The target is 16S rRNA (Guanine(966)-N(2))-methyltransferase RsmD, from bacteria.

Target sequence: MNKPQYSDESLRVIGGKAKGRKLLSDKGLNTRPTADKVKESIFNILPGYFKDKEVLDLFAGTGNLGIEALSRGALKAVFIESSRHVLPVLEKNLKNCGFTDISQIIGTTVDKGIKILERRRNRFDFIFLDPPYRKGILKDTLMRVSRSEILKDNTLVIAEHSYSEMVEGEIERLILTDQRRYGTTLISFFELKTN

Starting nanobody, numbered sequentially along the chain: EVQLVESGGGLVQPGGSLRLSCAASGYTVRIFLAGWYRQAPGKGREFVAAIRRLGGANYADSVKGRFTISRDNSKNTVYLQMNSLRAEDTAVYYCAAPVSLSTGQAYWGQGTQVTVSS

Here is the predicted structure of the unmutated complex.
């Protein structure tokens, strides 16, 4: 099958304005969808916590995390995704949820996307990372984000990663302040050091 | 198992100040994130402010510049300093902290009344 299809019931918007909307998947690609319980852990942390905030989804995939943030009231979201096969799926998911006008897709690698955002002087309240399960990508990305000009003083970085991929308690400016586990998946929350 | 207790509410004149406290007890908890919400009569519960463990704070637009959220991690206590109070700030103020995985709901305090009236 060369066209994206709705998954059975594993990919959907869990809460907010678009609750219950199904998300097209990139079936046939080696990507893993975020489980509903993982999204609940992130997005039910406090009511209204994401409202009116600016969000960056660095490894956007089909938009699962960034779309949930928009449904929970985020002001705008930027999605960075380099895959030619995934980009049309992401675009269609945003349209189907009614979020096109508050979304921006940057079809580049993470490093190039961060450079574009730095030139535009974009800064984010929340940055999501769901990198592919390859050794070193998570740490390298966290270091790149830590050194970037896309951070506010109160930025929260939220990383979804494998249990087998260890994260350090401190990665330059980023401090691990909470971690939650769902089977083999970890969600790590990083805050910025105060100067 | 986590208990949140608010204090510091009361009656105050417009332009006055109050400081609310939220103490966590009943279990040694490293509060990652805590927030303040308020509910005026006949209205829904409204986000006011939240603070993370290292002090990163978020505010509703309606209170920016007048309210300051802070925390003392050694006491598991979160504070809301409310300055330049207005009649529209009259509400019950609630402290909240994130849910455990098992319940899916935030822990809430019982609330403290703030009344801004001449």
């Amino acid at each position: 099958m060369n066209k994206p299809q709705y998954s059975d019931e594993s990919l959907r918007v869990i809460g907010g304005k678009a609750k219950g909307r199904k998300l097209l998947s990139d079936k046939g690609l080696n990507t893993r969808p975020t489980a509903d319980k993982v999204k609940e852990s992130i997005f039910n942390i406090l009511p209204g916590y994401f409202k009116d905030k600016e969000v960056l989804d660095l490894f956007a995939g089909t938009g699962n995390l960034g779309i949930e943030a928009l449904s929970r009231g985020a002001l705008k979201a930027v999605f960075i995704e380099s895959s030619r096969h995934v980009l049309p799926v992401l675009e269609k998911n945003l349209k189907n949820c009614g979020f096109t006008d508050i979304s921006q897709i940057i079809g580049t690698t993470v490093d190039k996307g961060i450079k574009i955002l730095e030139r535009r002087r974009n800064r984010f309240d929340f940055i999501f990372l769901d990198p592919p399960y390859r050794k070193g990508i998570l740490k390298d990305t966290l270091m790149r984000v830590s050194r970037s000009e896309i951070l506010k003083d109160n930025t929260l970085v939220i990383a979804e990663h494998s249990y087998s991929e260890m994260v350090e308690g401190e990665i330059e400016r980023l401090i691990l302040t909470d971690q939650r586990r769902y089977g083999t998946t970890l969600i790590s929350f990083f805050e910025l050091k105060t100067n | 198992e986590v208990q949140l207790v608010e204090s510091g509410g009361g009656l105050v004149q417009p332009g006055g100040s109050l400081r609310l406290s939220c103490a966590a007890s009943g279990y040694t908890v490293r509060i990652f994130l805590a927030g303040w919400y308020r509910q005026a009569p006949g209205k829904g519960r409204e986000f006011v402010a939240a603070i993370r463990r290292l002090g990163g704070a978020n505010y509703a637009d309606s209170v920016k510049g007048r309210f300051t959220i802070s925390r003392d991690n050694s006491k598991n206590t979160v504070y809301l300093q409310m300055n330049s109070l207005r009649a529209e700030d009259t509400a019950v103020y609630y402290c909240a902290a994130p849910v455990s995985l098992s319940t899916g709901q935030a822990y809430w305090g019982q609330g403290t009344q703030v009344t801004v009236s001449s």

All structures and binding outcomes here come from computation, not from experiment.

Round 1 makes R53→K/L54→D/N58→S in CDR2 of the starting design, the initial reference. Binder R53 and L54 hydrogen-bond through their backbones to target E191, L54 also lies against I175 and T177, and N58 meets target K53. Predicted binding is much weaker, and no reliable pose emerges. Placing an aspartate near the acidic E191 may be part of the problem.

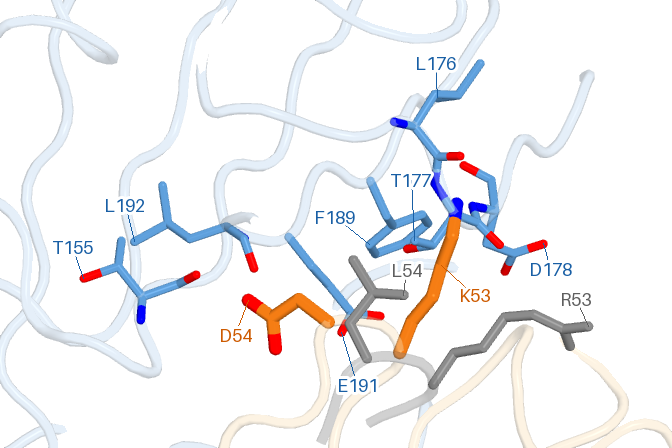
L54→D and R53→K overlaid on the reference pose near target T177, F189 and E191, with old side chains gray, new ones orange and target residues blue. Throughout, dashed lines are the polar contacts of just the one model drawn; the text follows the consensus of the predictions, so the two can differ.

Round 2 tries G55→A/A57→F, also in CDR2. G55 grazes target E191, and the A57 backbone hydrogen-bonds to target N154. The variant scores far below the reference. Its placement is uncertain, so contacts offer no explanation, though the loop may need glycine's flexibility or lack room for a ring.

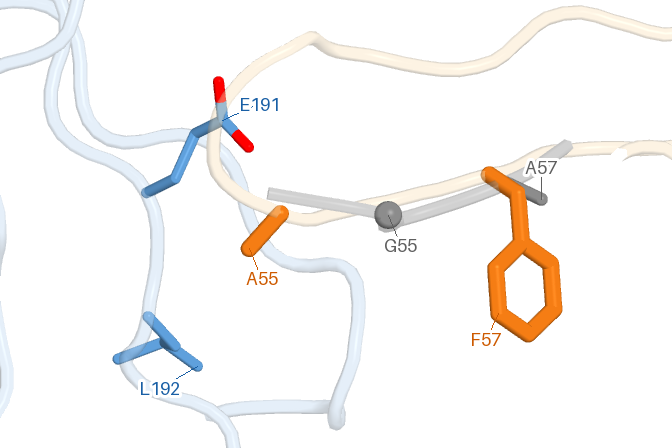
G55→A and A57→F overlaid on the reference pose beside target E191 and L192.

In round 3, R52→Y/Y59→K alters CDR2 again. R52 hydrogen-bonds to target Y49 and the N154 backbone and rests on L156 and E191, while Y59 only brushes target K53. The pair is expected to reduce affinity sharply. Y52 keeps most of these partners but loses the N154 bond, and binder F32 leaves target I45. A neutral ring probably suits the neighborhood of E191 less well than arginine.

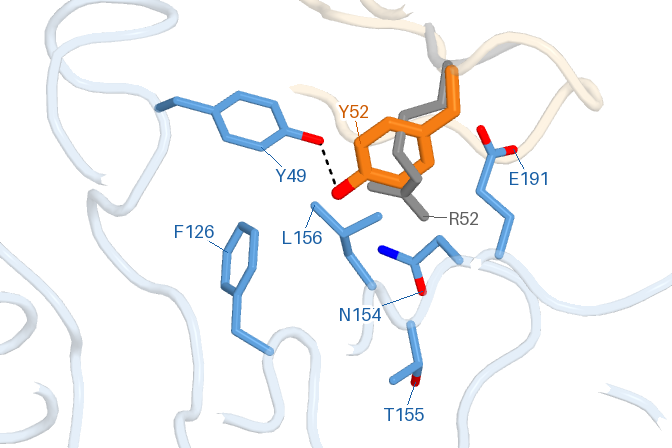
R52→Y among target Y49, N154, L156 and E191.

Round 4 combines L33→V/G35→N/A50→V. In CDR1, L33 sits against target I45, L46 and Y49, and G35 skims L46. A50, in CDR2, touches target Y49. This is a much poorer predicted binder, with no dependable pose. Reshaping neighboring side chains together may spoil the fit to this hydrophobic patch.

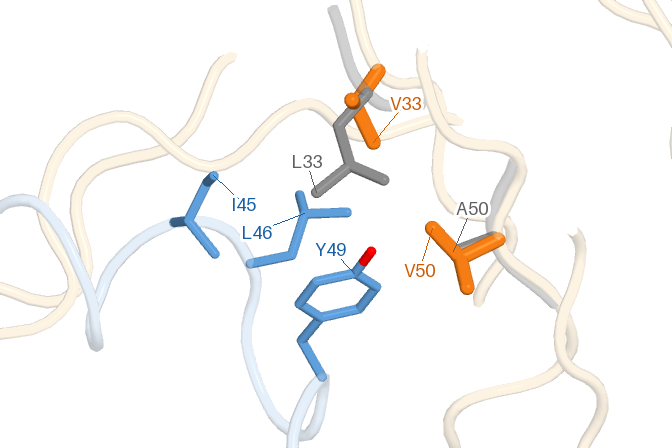
L33→V and A50→V overlaid on the reference pose at target I45, L46 and Y49.

Round 5 brings A34→I/L54→A/Y59→S. A34 and Y59 lightly touch target L46 and K53, respectively, and L54 covers target I175, T177 and E191. The design is predicted to bind far worse. The pose shifts, A54 hardly reaches the target, and binder F32 loses target I45, L156 and T177. The lost packing apparently outweighs a new salt bridge from binder R52 to target E191.

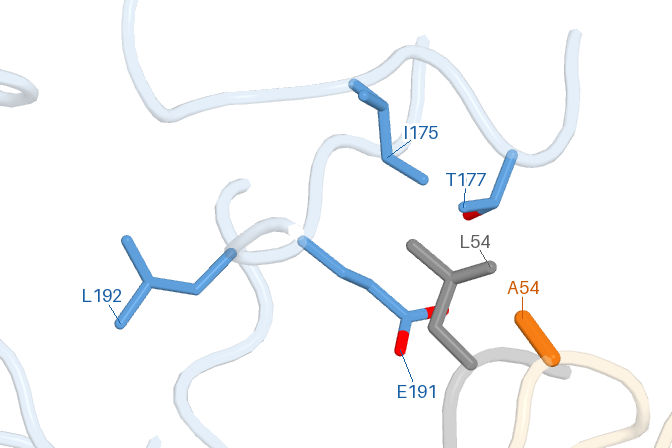
L54→A facing target I175, T177 and E191.

For round 6, the mutations are L33→P/G35→P/A97→G. L33 occupies the target's I45, L46 and Y49 patch, and both G35 and CDR3's A97 graze L46. The variant scores well below the reference and cannot be placed with confidence. Prolines remove backbone hydrogen-bond donors and could distort the strand leaving CDR1.

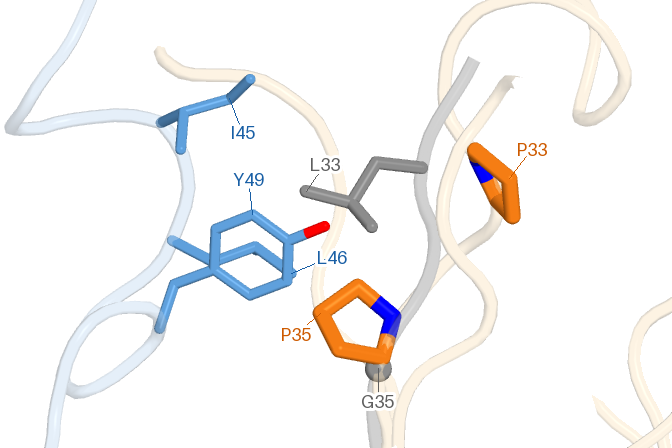
L33→P and G35→P overlaid on the reference pose near target I45, L46 and Y49.

Round 7 tests F32→D/G35→R/L54→I. F32, in CDR1, spans target I45, L156, T177, D178 and F189. G35 is close to target L46, and L54 lies on I175, T177 and E191. Predicted binding is far weaker, with no trustworthy pose. Introducing charges against largely nonpolar surface is a plausible cause.

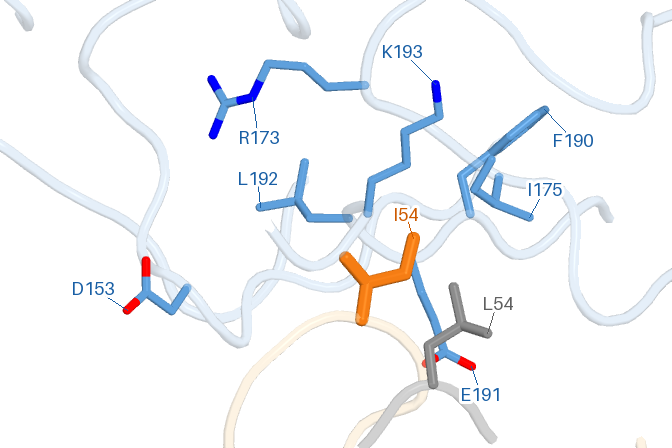
L54→I overlaid on the reference pose near target I175, E191 and L192.

Round 8 makes L33→M/L54→I, replacing the leucines that face the target's I45 patch and its I175 strand. The result is a poorer predicted binder. Both new side chains keep the same packing partners, but binder positions 53 and 54 lose their backbone bonds to target E191, and F32 leaves target L156. Binder R52 and L101 gain polar contacts, so the cause is unclear, although leucine's shape may matter.

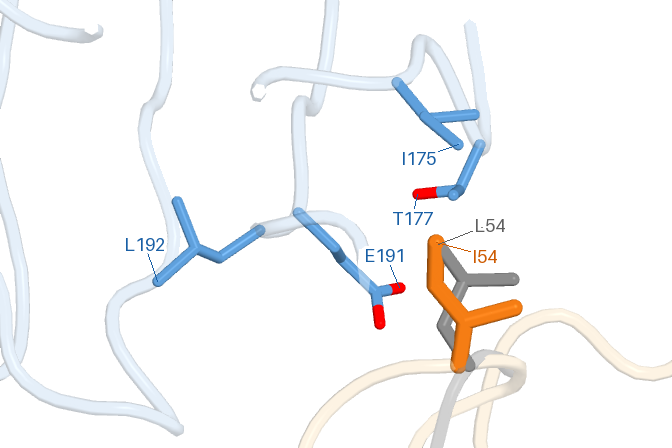
L54→I against target I175, T177 and E191.

Round 9 pairs G56→R/L101→G. G56, in CDR2, has only glancing contact with target N154 and E191, and L101, in CDR3, leans on target Y182. The mutations are expected to enhance affinity, and this design becomes the reference. R56 lies against target D153 and hydrogen-bonds to the backbones of D153 and K193, while G101 barely meets the target. Binder R52 gains a salt bridge to target E191, although positions 53 and 54 lose their backbone bonds to it and F32 leaves target I45. Arginine's reach probably helps, but the two mutations are not tested separately.

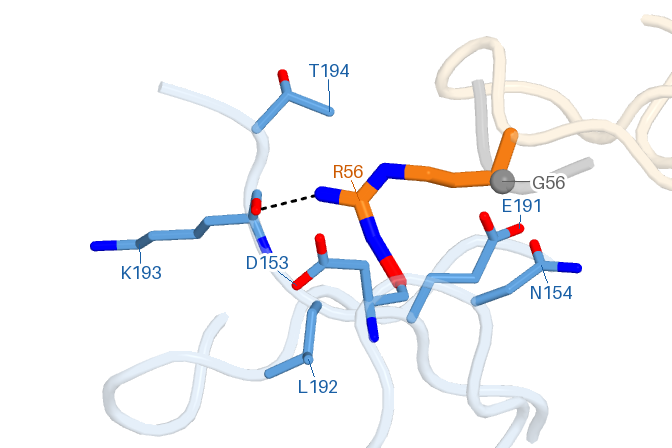
G56→R beside target D153, N154 and K193.

Round 10 applies A34→E/L54→V/N58→D to the new reference. A34 grazes target L46, L54 covers I175, T177 and E191, and N58 now only brushes target Y49 and K53. It is predicted to bind much worse. D58 forms a salt bridge with target K53 and hydrogen bonds to Y49 and N154, but V54 scarcely reaches the target. The shorter side chain at 54, or a charge at the probably inward-facing position 34, may cost more than those bonds return.

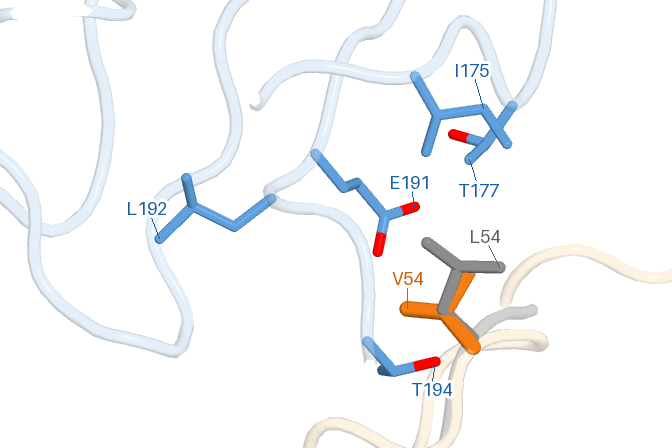
L54→V opposite target I175, T177 and E191.

In round 11 the mutations are G35→L/R52→K. G35 skims target L46, while R52 bonds to target Y49, E191 and the backbones of N154 and T155. The variant falls far below the reference in predicted binding. L35 contacts target L46 and Y49, but binder L33 loses target I45. Of arginine's polar contacts, K52 keeps only the N154 bond, which suggests that positive charge cannot stand in for the branched guanidinium group.

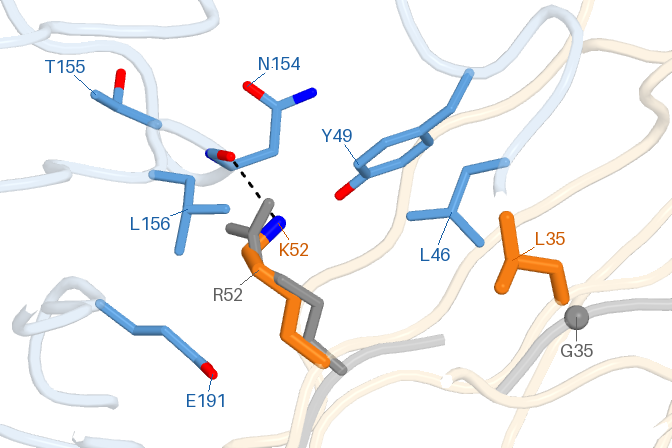
R52→K and G35→L near target L46, Y49, N154 and E191.

Round 12 makes F32→L/R56→S. F32 rests on target L156, T177, D178 and F189, and R56 bonds to the target backbone at D153 and K193. Predicted binding is much weaker. L32 retains only D178, S56 just lies against target N154, and binder R52 loses its salt bridge. Both replacements seem too small to reach the old partners.

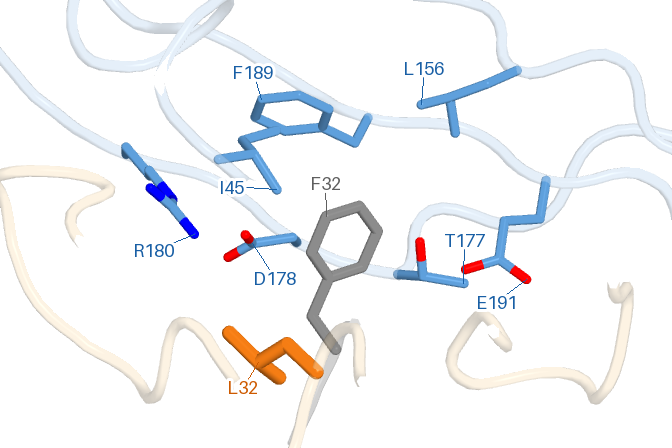
F32→L near target L156, T177, D178 and F189.

Round 13 tries L54→P/G104→I. L54 sits on target I175, T177 and E191, and G104, in CDR3, lightly touches target E40, S41, N44 and R180. These mutations are expected to reduce affinity greatly. P54 makes no lasting contact, binder R53 loses a hydrogen bond to the target's T177 backbone, and I104 only skims the surface. Packing appears to be given up with nothing gained.

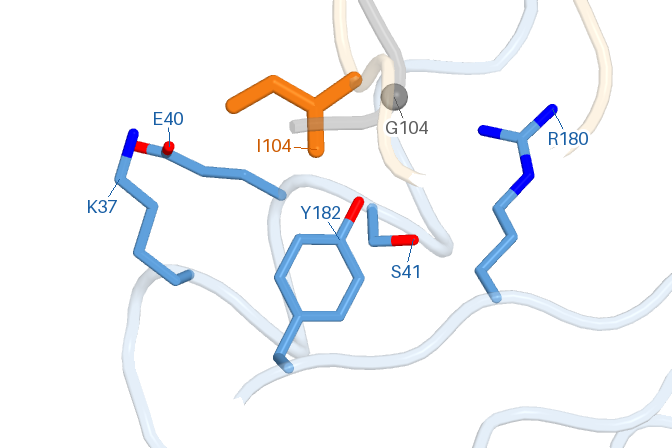
G104→I near target K37, E40, R180 and Y182.

Round 14 introduces N58→D/P98→A/A106→P. N58 brushes target Y49 and K53. In CDR3, P98 rests on target I45 and L46, and A106 grazes N44, I45 and L46. The design is predicted to bind better and becomes the reference. D58 forms a salt bridge with target K53 and a hydrogen bond to N154, A98 keeps I45, and P106 takes over L46. Binder F32 regains target I45, and G101 and T103 add backbone bonds to target D178 and Y182. Moving the proline may help CDR3 settle along that strand. D58 also appears in round 10, so its salt bridge is evidently no guarantee of a gain.

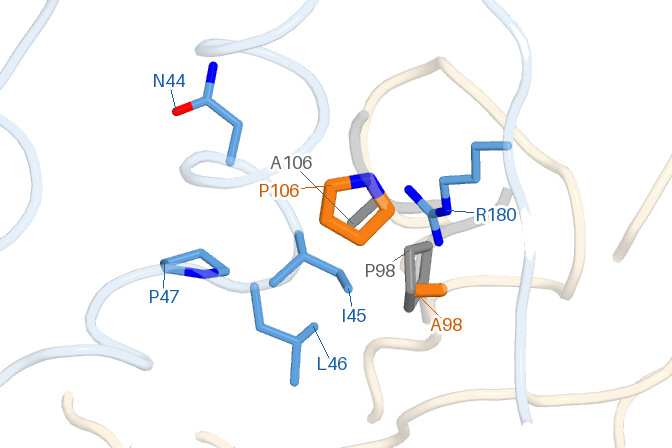
A106→P and P98→A beside target N44, I45 and L46.

Round 15 makes R56→I/A98→E/Q105→S. R56 bonds to the target backbone at D153 and K193, A98 touches target I45, and Q105, in CDR3, lies against target N44. The variant scores below the reference. E98 gains a salt bridge with target R180, but I56 cannot make arginine's hydrogen bonds and S105 hardly reaches N44. Binder F32 also loses target I45, and R52 its bond to T155. Together these losses likely outweigh the new ion pair.

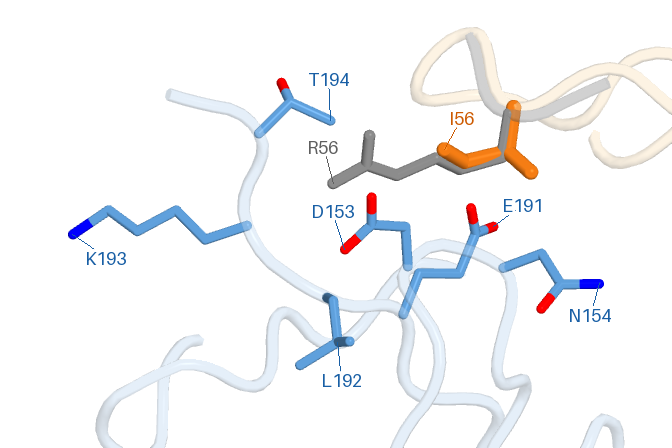
R56→I near target D153, N154 and K193.

The best design is that of round 14, carrying G56→R/N58→D/P98→A/L101→G/A106→P. It is a far better predicted binder than the start, with a confidently modelled interface.

Final sequence: EVQLVESGGGLVQPGGSLRLSCAASGYTVRIFLAGWYRQAPGKGREFVAAIRRLGRADYADSVKGRFTISRDNSKNTVYLQMNSLRAEDTAVYYCAAAVSGSTGQPYWGQGTQVTVSS

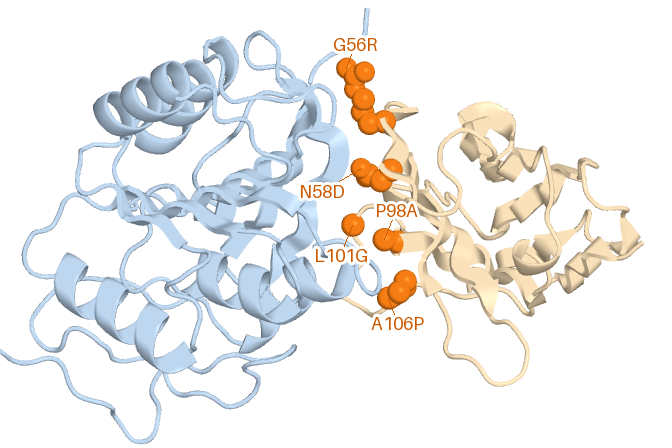
The final complex, with the target pale blue, the binder pale orange and side chains that differ from the start as orange spheres.

The predictions favor a hydrophobic core on this target, though every position was mutated alongside others, so individual preferences are inferred. Binder F32 supplies a large ring against target I45, T177 and F189, and L33 and a small A50 fit the patch around target Y49. L54 covers target I175 and T177, and every variant replacing it is predicted to bind worse. Framework Y37 and W108, never mutated, hold target P47.

Around that core, the predictions favor arginine at binder 52 for target Y49, E191 and the nearby backbone, and at 56 for the backbone of D153 and K193. Aspartate at 58 complements target K53. In CDR3, the favored combination has small residues at 98 and 101 and proline at 106 on target L46, with the loop backbone bonding to target D178, R180 and Y182.

The models argue against shrinking binder 32, 54 or 56, swapping R52 for lysine or tyrosine, replacing G35, putting charges or prolines into the hydrophobic core, and trading established contacts for a new salt bridge.